The starting design is a nanobody set against a type IV pilus biogenesis protein from Rhodobacterales, possibly just one domain of it.

Target sequence: MTQSTPAPSNATTAQAATQENTLPLTGVTLIGTVIAPSGPTAFVRLARGAVKRVTPGDRINGAIVAAIGEGTLHLQRGSSVTALTMPGS

Starting nanobody: EVQLVESGGGVVQPGGSLRLSCVASRILSSDNPMAWYRQTPGNQRDWLATILSGNIKVYADSVKGRFTVSRDNAKNTVYLQMNSLRPEDTALYYCRDLNDGYWGQGTLVTVSS

Here is the predicted structure of the unmutated complex.
Amino acid sequence: MTQSTPAPSNATTAQAATQENTLPLTGVTLIGTVIAPSGPTAFVRLARGAVKRVTPGDRINGAIVAAIGEGTLHLQRGSSVTALTMPGS
Amino acid sequence: EVQLVESGGGVVQPGGSLRLSCVASRILSSDNPMAWYRQTPGNQRDWLATILSGNIKVYADSVKGRFTVSRDNAKNTVYLQMNSLRPEDTALYYCRDLNDGYWGQGTLVTVSS
Repeated sequence: MTQSTPAPSNATTAQAATQENTLPLTGVTLIGTVIAPSGPTAFVRLARGAVKRVTPGDRINGAIVAAIGEGTLHLQRGSSVTALTMPGS
Repeated sequence: EVQLVESGGGVVQPGGSLRLSCVASRILSSDNPMAWYRQTPGNQRDWLATILSGNIKVYADSVKGRFTVSRDNAKNTVYLQMNSLRPEDTALYYCRDLNDGYWGQGTLVTVSS
């Protein structure tokens, strides 16, 4: 709990989980959305370049994927809501 | 661990209105993102709307302008107001706690003359 527990120097498993929950949403880019009968899907590029496919209820860097529209993605972490839109639609 | 109970479903004529309720078995944070889905036989559940922190509301295009999601935190309840109902809105309606992934058991809405 002290000061250093979220620090990256701790056990690998705890460090990985902590870092995912604290990673910023800066650099996360919405690159696509697909509307399907089972629900919408979004494709995002993470800051490090990886592409992730998400649906409502999934998480990105600890934020909840709360809603997906055509060309839009809403993320929520705690009480903070971030809306991503497709570049240059 | 959390149980969600939907209610308010029923039979209504086209053009009619219904209000669905979703009550959680324990108090959820007023910031908790809550969503509504619906399911017809043989199909997967369709996402309809989410109410996020700050009373931000997002809707699927198929229901935008006809459905309104809302929340009464004092009653630990999320609502779905459905107006201008059509026969294609006939489905089993579910609420979902997006924070922990819990689903309700559903409430049936039938729109027919």

All structures and binding effects here are computed, and none has been measured. Residues are numbered sequentially along each chain, without an antibody numbering scheme.

The nanobody sits mostly against the target's strands. CDR1 meets the target's I64, Q76 and S79, CDR2 covers a stretch including A66, H74 and V81, and CDR3 reaches P56, R59, I64 and A66. The binder's framework joins in, with W47 lying against the target's P40, P56 and A67. Each step mutates the current lead, the best design so far, and is compared with it.

## Step 1: S53D

The binder's S53, in CDR2, touches the target's Q76 and S79 and forms backbone-mediated hydrogen bonds with both. In a word, the prediction for S53D is worse, and by a lot. The variant finds no reliable placement. Aspartate is larger and charged, and probably costs too much to strip of water in this close contact.

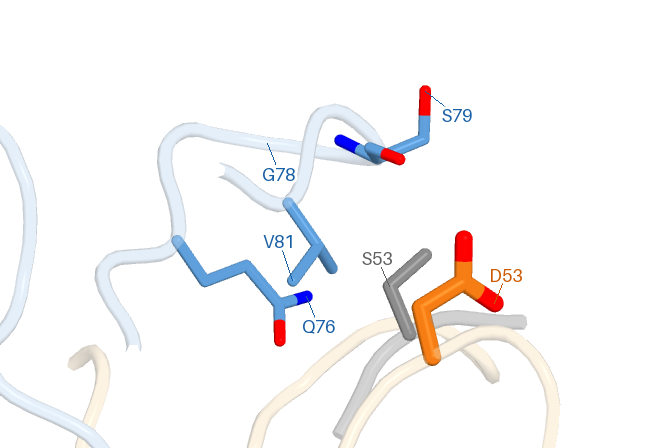
S53D beside the target's Q76, G78, S79 and V81, with the old side chain gray, the new one orange and target residues blue. The close-ups each come from a single predicted structure, whose polar contacts are dashed; the text counts only contacts that most of the models share.

## Step 2: N99Q

In CDR3, N99 makes a backbone hydrogen bond to the target's R59 and rests against I64. The way I read the prediction, N99Q is a gain for binding, and it becomes the current lead. Glutamine keeps both contacts, while the binder's S53 stops nestling against the target's Q76. The extra methylene may suit the hydrophobic I64, though the contacts alone don't explain the gain.

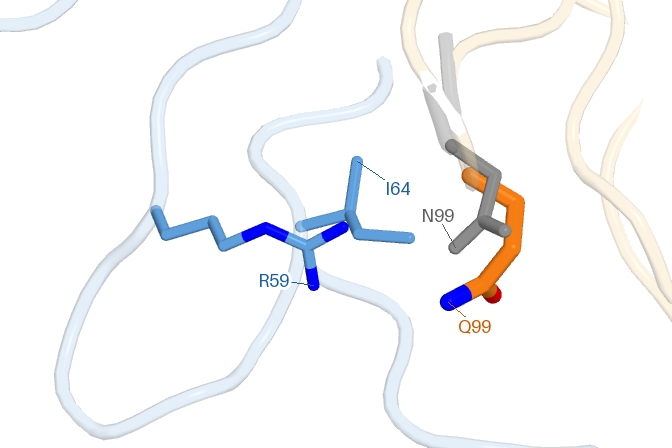
N99Q with the target's R59 and I64.

## Step 3: Q99T

Q99T replaces that glutamine, which touches the target's R59 and I64. With threonine present, the binder's hold is expected to loosen. The backbone bond to R59 survives, but the I64 contact goes, probably because threonine is too short to reach.

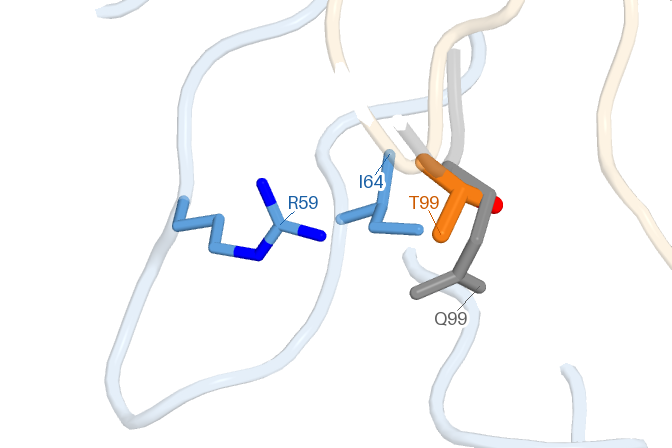
Q99T with the target's R59 and I64.

## Step 4: T50L/S53W/Q99I

T50, in CDR2, touches the target's A66 and hydrogen bonds to its backbone. S53 bonds to the target's Q76 and S79, and Q99 meets R59 and I64. With T50L/S53W/Q99I in place, predicted engagement is far worse than the current lead's. No convincing complex emerges. Losing the threonine hydroxyl or forcing in a tryptophan could each hurt, but the mutations can't be separated.

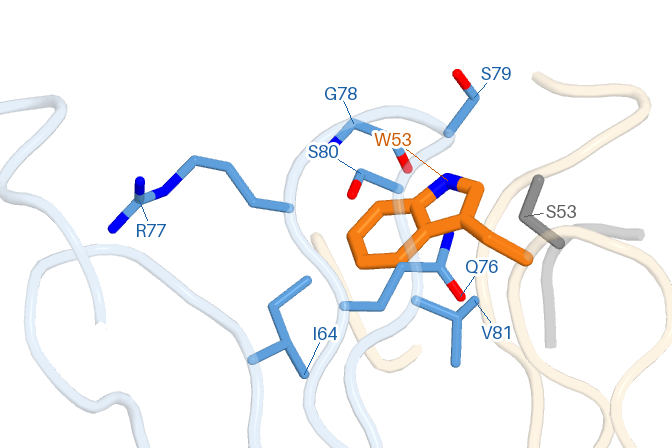
S53W overlaid on the earlier pose, near the target's Q76, G78, S79 and V81.

## Step 5: L98A

The change is L98A, at a CDR3 leucine lying against the target's I64 and A66. The computed outcome is a steep decline, with no dependable binding position. Alanine's lone methyl probably leaves this hydrophobic patch uncovered.

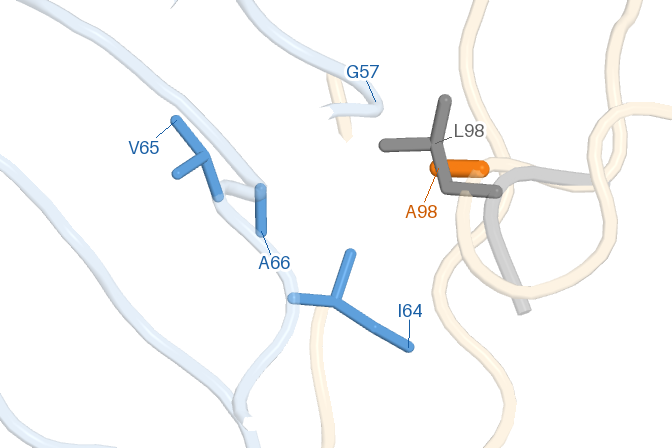
L98A overlaid on the earlier pose, near the target's I64, V65 and A66.

## Step 6: P33L/S53T/Q99Y

P33, in CDR1, sits against the target's I64 and Q76, while S53 bonds to Q76 and S79, and Q99 meets R59 and I64. The P33L/S53T/Q99Y variant is predicted to perform far worse than the current lead.

L33 adds the target's A66 and Y99 keeps the old contacts. T53 touches the target's Q76 and S79 but loses the bond to the S79 backbone. A hydrogen bond from the lead's framework Y37 to the target's P56 backbone also goes. The added bulk may shift the whole binder.

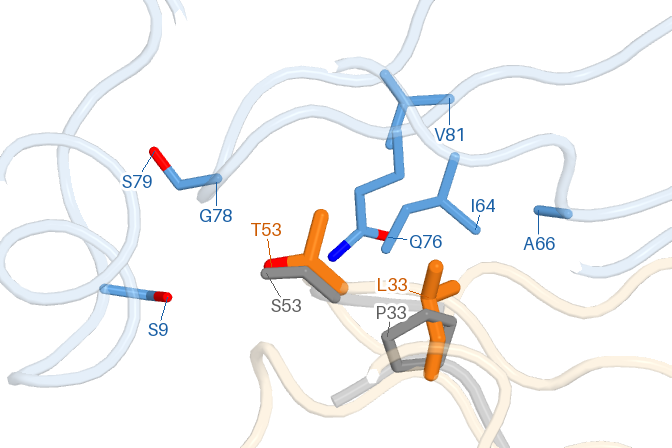
S53T and P33L near the target's I64, A66, Q76 and S79, with the old binder overlaid on the new pose.

## Step 7: D31S

D31, in CDR1, makes a backbone hydrogen bond to the target's Q76 and touches S79. My one-word summary of the prediction for D31S is neutral, so the lead stays. Serine keeps both contacts, suggesting that the backbone matters more here than the charge.

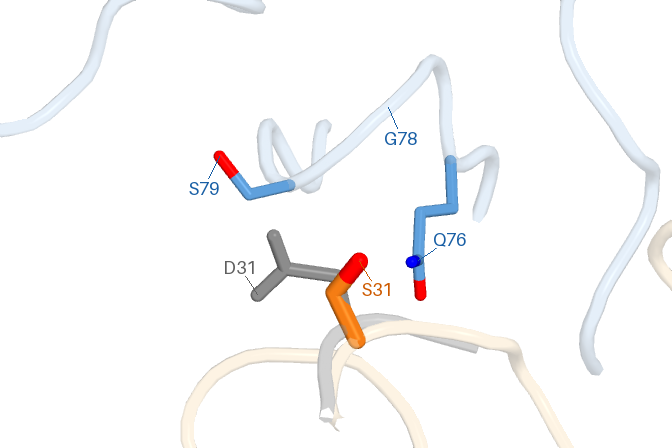
D31S with the target's Q76, G78 and S79.

## Step 8: L52I

L52, in CDR2, lies across the target's A66 and V81. As I see it, L52I is a large predicted loss for binding. Isoleucine keeps both contacts and adds the target's H74, but the binder's Y37 loses its bond to the target's P56, and the binder's W47 leaves the target's A67. Branching closer to the backbone may nudge the framework out of position.

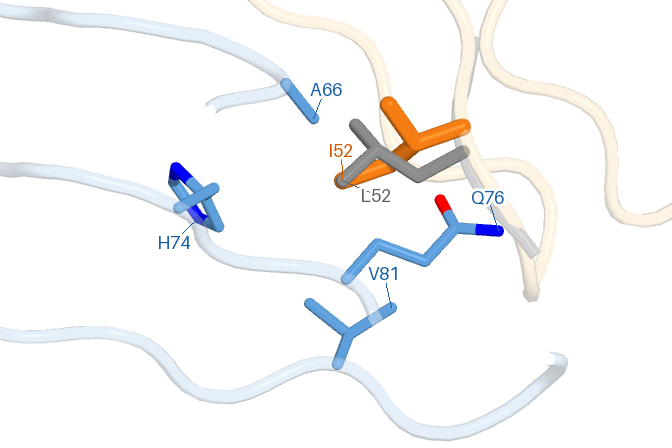
L52I with the target's A66, H74, Q76 and V81.

## Step 9: P33A

P33A swaps out the proline that rests on the target's I64 and Q76. Provided alanine is there, the hold should loosen, according to the prediction. It only grazes the target's A66 and Q76. The binder's Q99 also loses the target's I64, though L52 picks up H74. The proline ring probably both fills this space and steadies the loop.

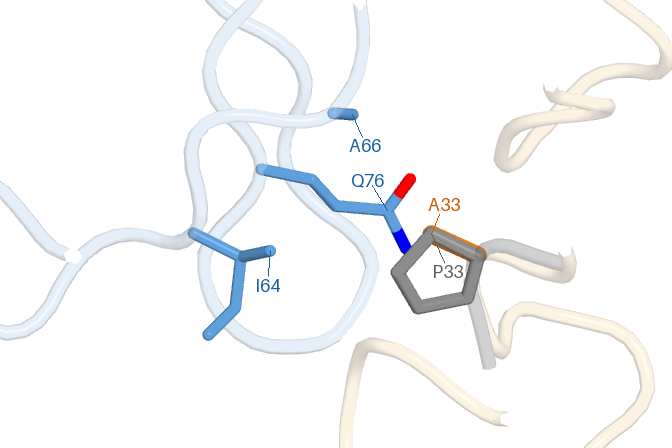
P33A with the target's I64, A66 and Q76.

## Step 10: P33K

P33K puts lysine at the same spot, against the target's I64 and Q76. With it in place, the target is predicted to be engaged far less well than by the current lead. No trustworthy arrangement appears. A long, charged side chain likely fits poorly where a compact, nonpolar ring sat.

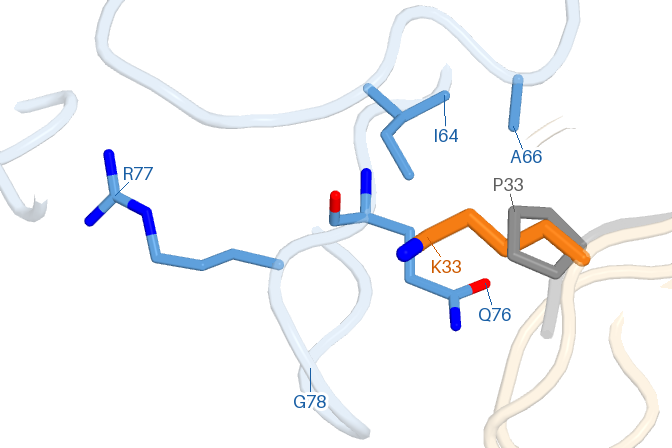
P33K overlaid on the earlier pose, near the target's I64, A66 and Q76.

## Step 11: D31S/N32Q/Q99S

The binder receives D31S/N32Q/Q99S. D31 meets the target's Q76 and S79, its CDR1 neighbor N32 brushes Q76, and Q99 meets R59 and I64. The outcome is a sharp decline in predicted binding.

The CDR1 contacts persist, but S99 loses the target's I64, as threonine did. D31S alone was neutral, so suspicion falls on the short serine at 99, although N32Q can't be cleared.

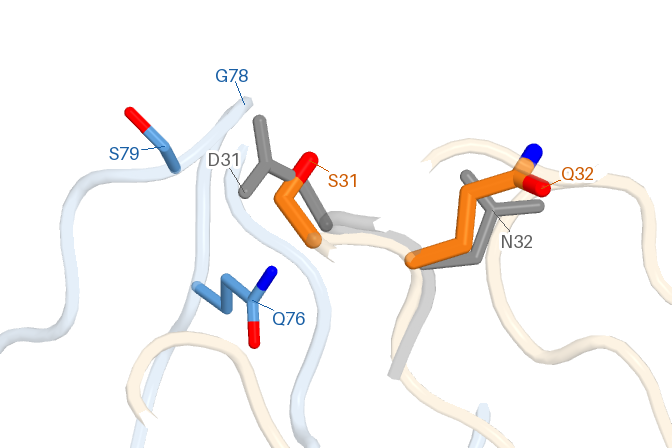
D31S and N32Q with the target's Q76, G78 and S79.

## Step 12: L98M

L98M replaces the leucine covering the target's I64 and A66. This variant is computed to perform better than the current lead, and takes its place. Methionine keeps the target's A66 and trades I64 for P56. Its unbranched, flexible side chain probably stays hydrophobic enough while reaching further across the patch.

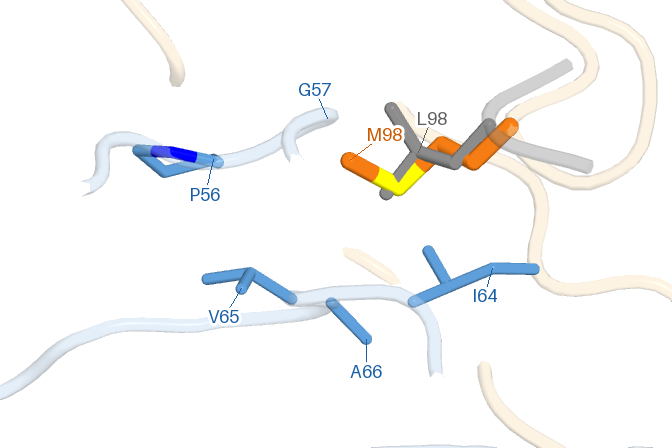
L98M with the target's P56, I64 and A66.

## Step 13: S53A/I56L/G101D

S53 bonds to the target's Q76 and S79, I56 in CDR2 touches V81, and G101 in CDR3 has no lasting contact. In a word, the prediction for S53A/I56L/G101D is better, and all three mutations enter the current lead.

A53 keeps the backbone bond to the target's Q76 and still touches S79, so the serine hydroxyl looks dispensable. L56 only skims the target's H74 and V81, and D101 makes no steady contact. Meanwhile, the binder's M98 gains the target's I64 and a backbone bond to R59. No single mutation can be credited.

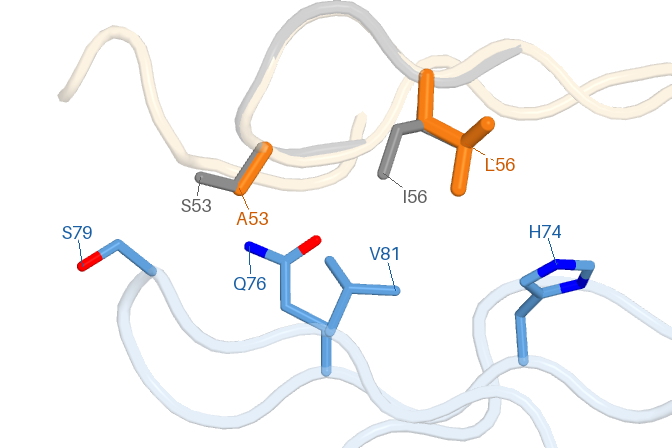
S53A and I56L with the target's H74, Q76, S79 and V81.

## Step 14: L52P

L52P replaces the leucine spanning the target's A66 and V81. To my eye, the prediction is a heavy loss for binding. Proline makes only glancing contact with the target's A66, Q76 and V81. It lacks leucine's reach and may also distort CDR2.

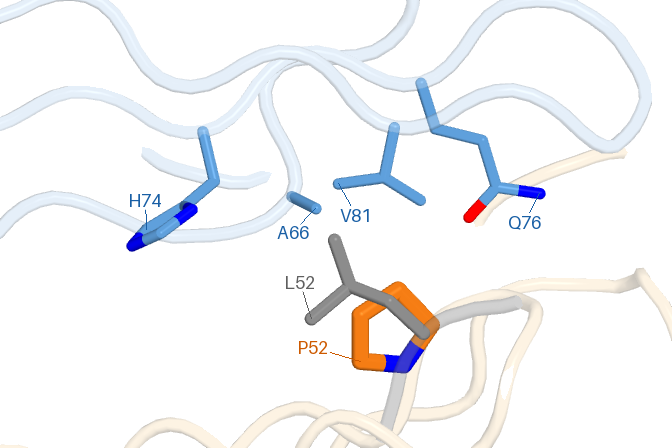
L52P with the target's A66, H74, Q76 and V81.

## Step 15: P33K

P33K returns on the updated lead, where proline still meets the target's I64 and Q76. With lysine present, the hold is expected to loosen drastically. Again there is no credible docking, so the intervening mutations apparently haven't made room for its length or charge.

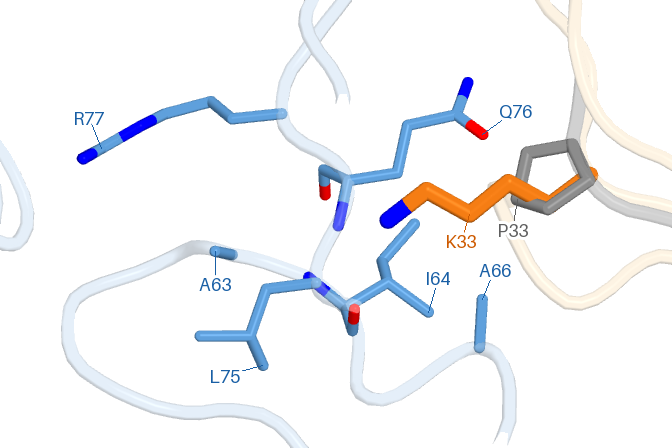
P33K overlaid on the earlier pose, near the target's I64, A66, L75 and Q76.

## Step 16: D31S/K57Q/M98L

D31 meets the target's Q76 and S79, K57 in CDR2 has no steady partner, and M98 covers the target's P56, I64 and A66 while bonding to R59. With D31S/K57Q/M98L in place, modelled engagement is worse than the current lead's.

S31 keeps its contacts and Q57 gains none. L98 retains everything except the target's P56. That loss is the likeliest cause, since it mirrors step 12, though K57Q is untested alone.

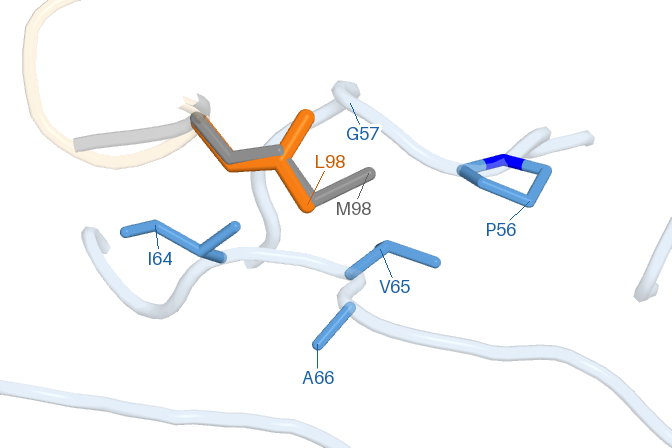
M98L with the target's P56, I64 and A66.

## Step 17: P33Y

The mutation is P33Y, again at the proline against the target's I64 and Q76. The predicted outcome is a large decline, and the binder's placement becomes uncertain. Tyrosine's aromatic ring is probably too big for a site where proline fits closely.

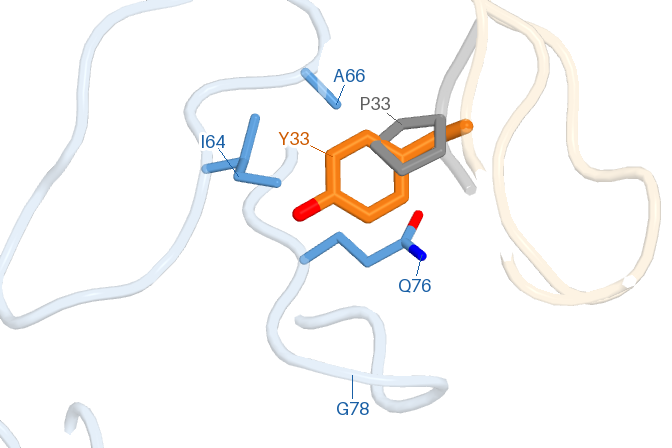
P33Y overlaid on the earlier pose, near the target's I64, A66 and Q76.

## Step 18: A53P

A53 touches the target's S79 and makes a backbone hydrogen bond to Q76. The A53P variant is predicted to perform far worse than the current lead, with no well-defined complex. Proline has no backbone NH to donate and restricts the chain's shape, and either could break the bond to the target's Q76.

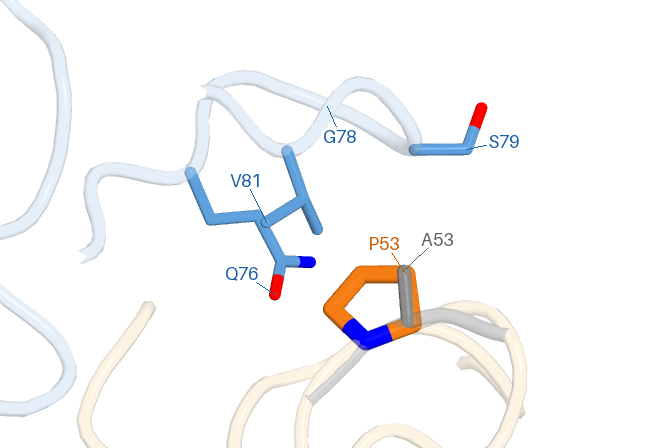
A53P overlaid on the earlier pose, near the target's Q76, G78 and S79.

## Step 19: D31T/T50V/L56V

D31 meets the target's Q76 and S79, T50 bonds to the A66 backbone, and L56 skims H74 and V81. Summed up in a word, D31T/T50V/L56V is predicted to be worse.

T31 keeps its contacts, and V56 only brushes the target's H74. V50 resembles threonine in shape but has no hydroxyl, so it loses the bond and merely grazes the target's A66 and A67. Elsewhere, the binder's R96 replaces Y37 in bonding to the target's P56, L52 gains the target's H74, and M98 loses the target's I64. The missing hydroxyl is a plausible cause, but it isn't isolated.

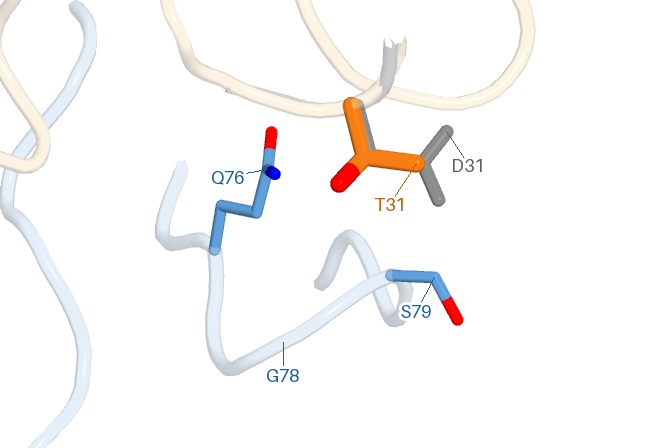
D31T with the target's Q76, G78 and S79.

## What this target wants

The best design is the lead from step 13, carrying S53A/I56L/L98M/N99Q/G101D. Its predicted binding is far better than the start's, and its interface is modelled with confidence.

Final nanobody: EVQLVESGGGVVQPGGSLRLSCVASRILSSDNPMAWYRQTPGNQRDWLATILAGNLKVYADSVKGRFTVSRDNAKNTVYLQMNSLRPEDTALYYCRDMQDDYWGQGTLVTVSS

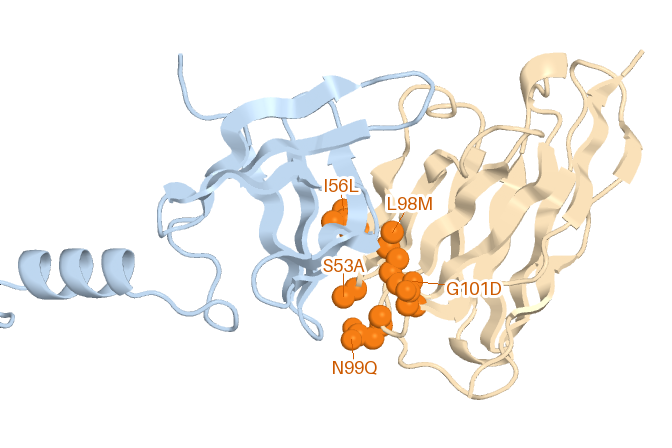
The final complex, with the target pale blue, the binder pale orange and side chains that differ from the start as orange spheres.

The predictions favor close-fitting, uncharged side chains over the target's P56, I64, A66 and V81. On the binder, that means methionine at 98 for hydrophobic reach, glutamine at 99 to meet the target's I64, proline at 33 and leucine at 52. Position 53 does best with alanine or serine, leaving its backbone bonded to the target's Q76. T50 looks worth keeping for its hydroxyl, though it was never changed alone. Position 31 tolerates serine, and the framework's Y37 and W47 support the interface around the target's P56.

The predictions argue against shortening the binder's 98 or 99, putting charge or bulk at 33 or 53, and introducing proline at 52 or 53. Even isoleucine at 52 fares badly, so this surface seems to ask for the right shape as well as hydrophobicity.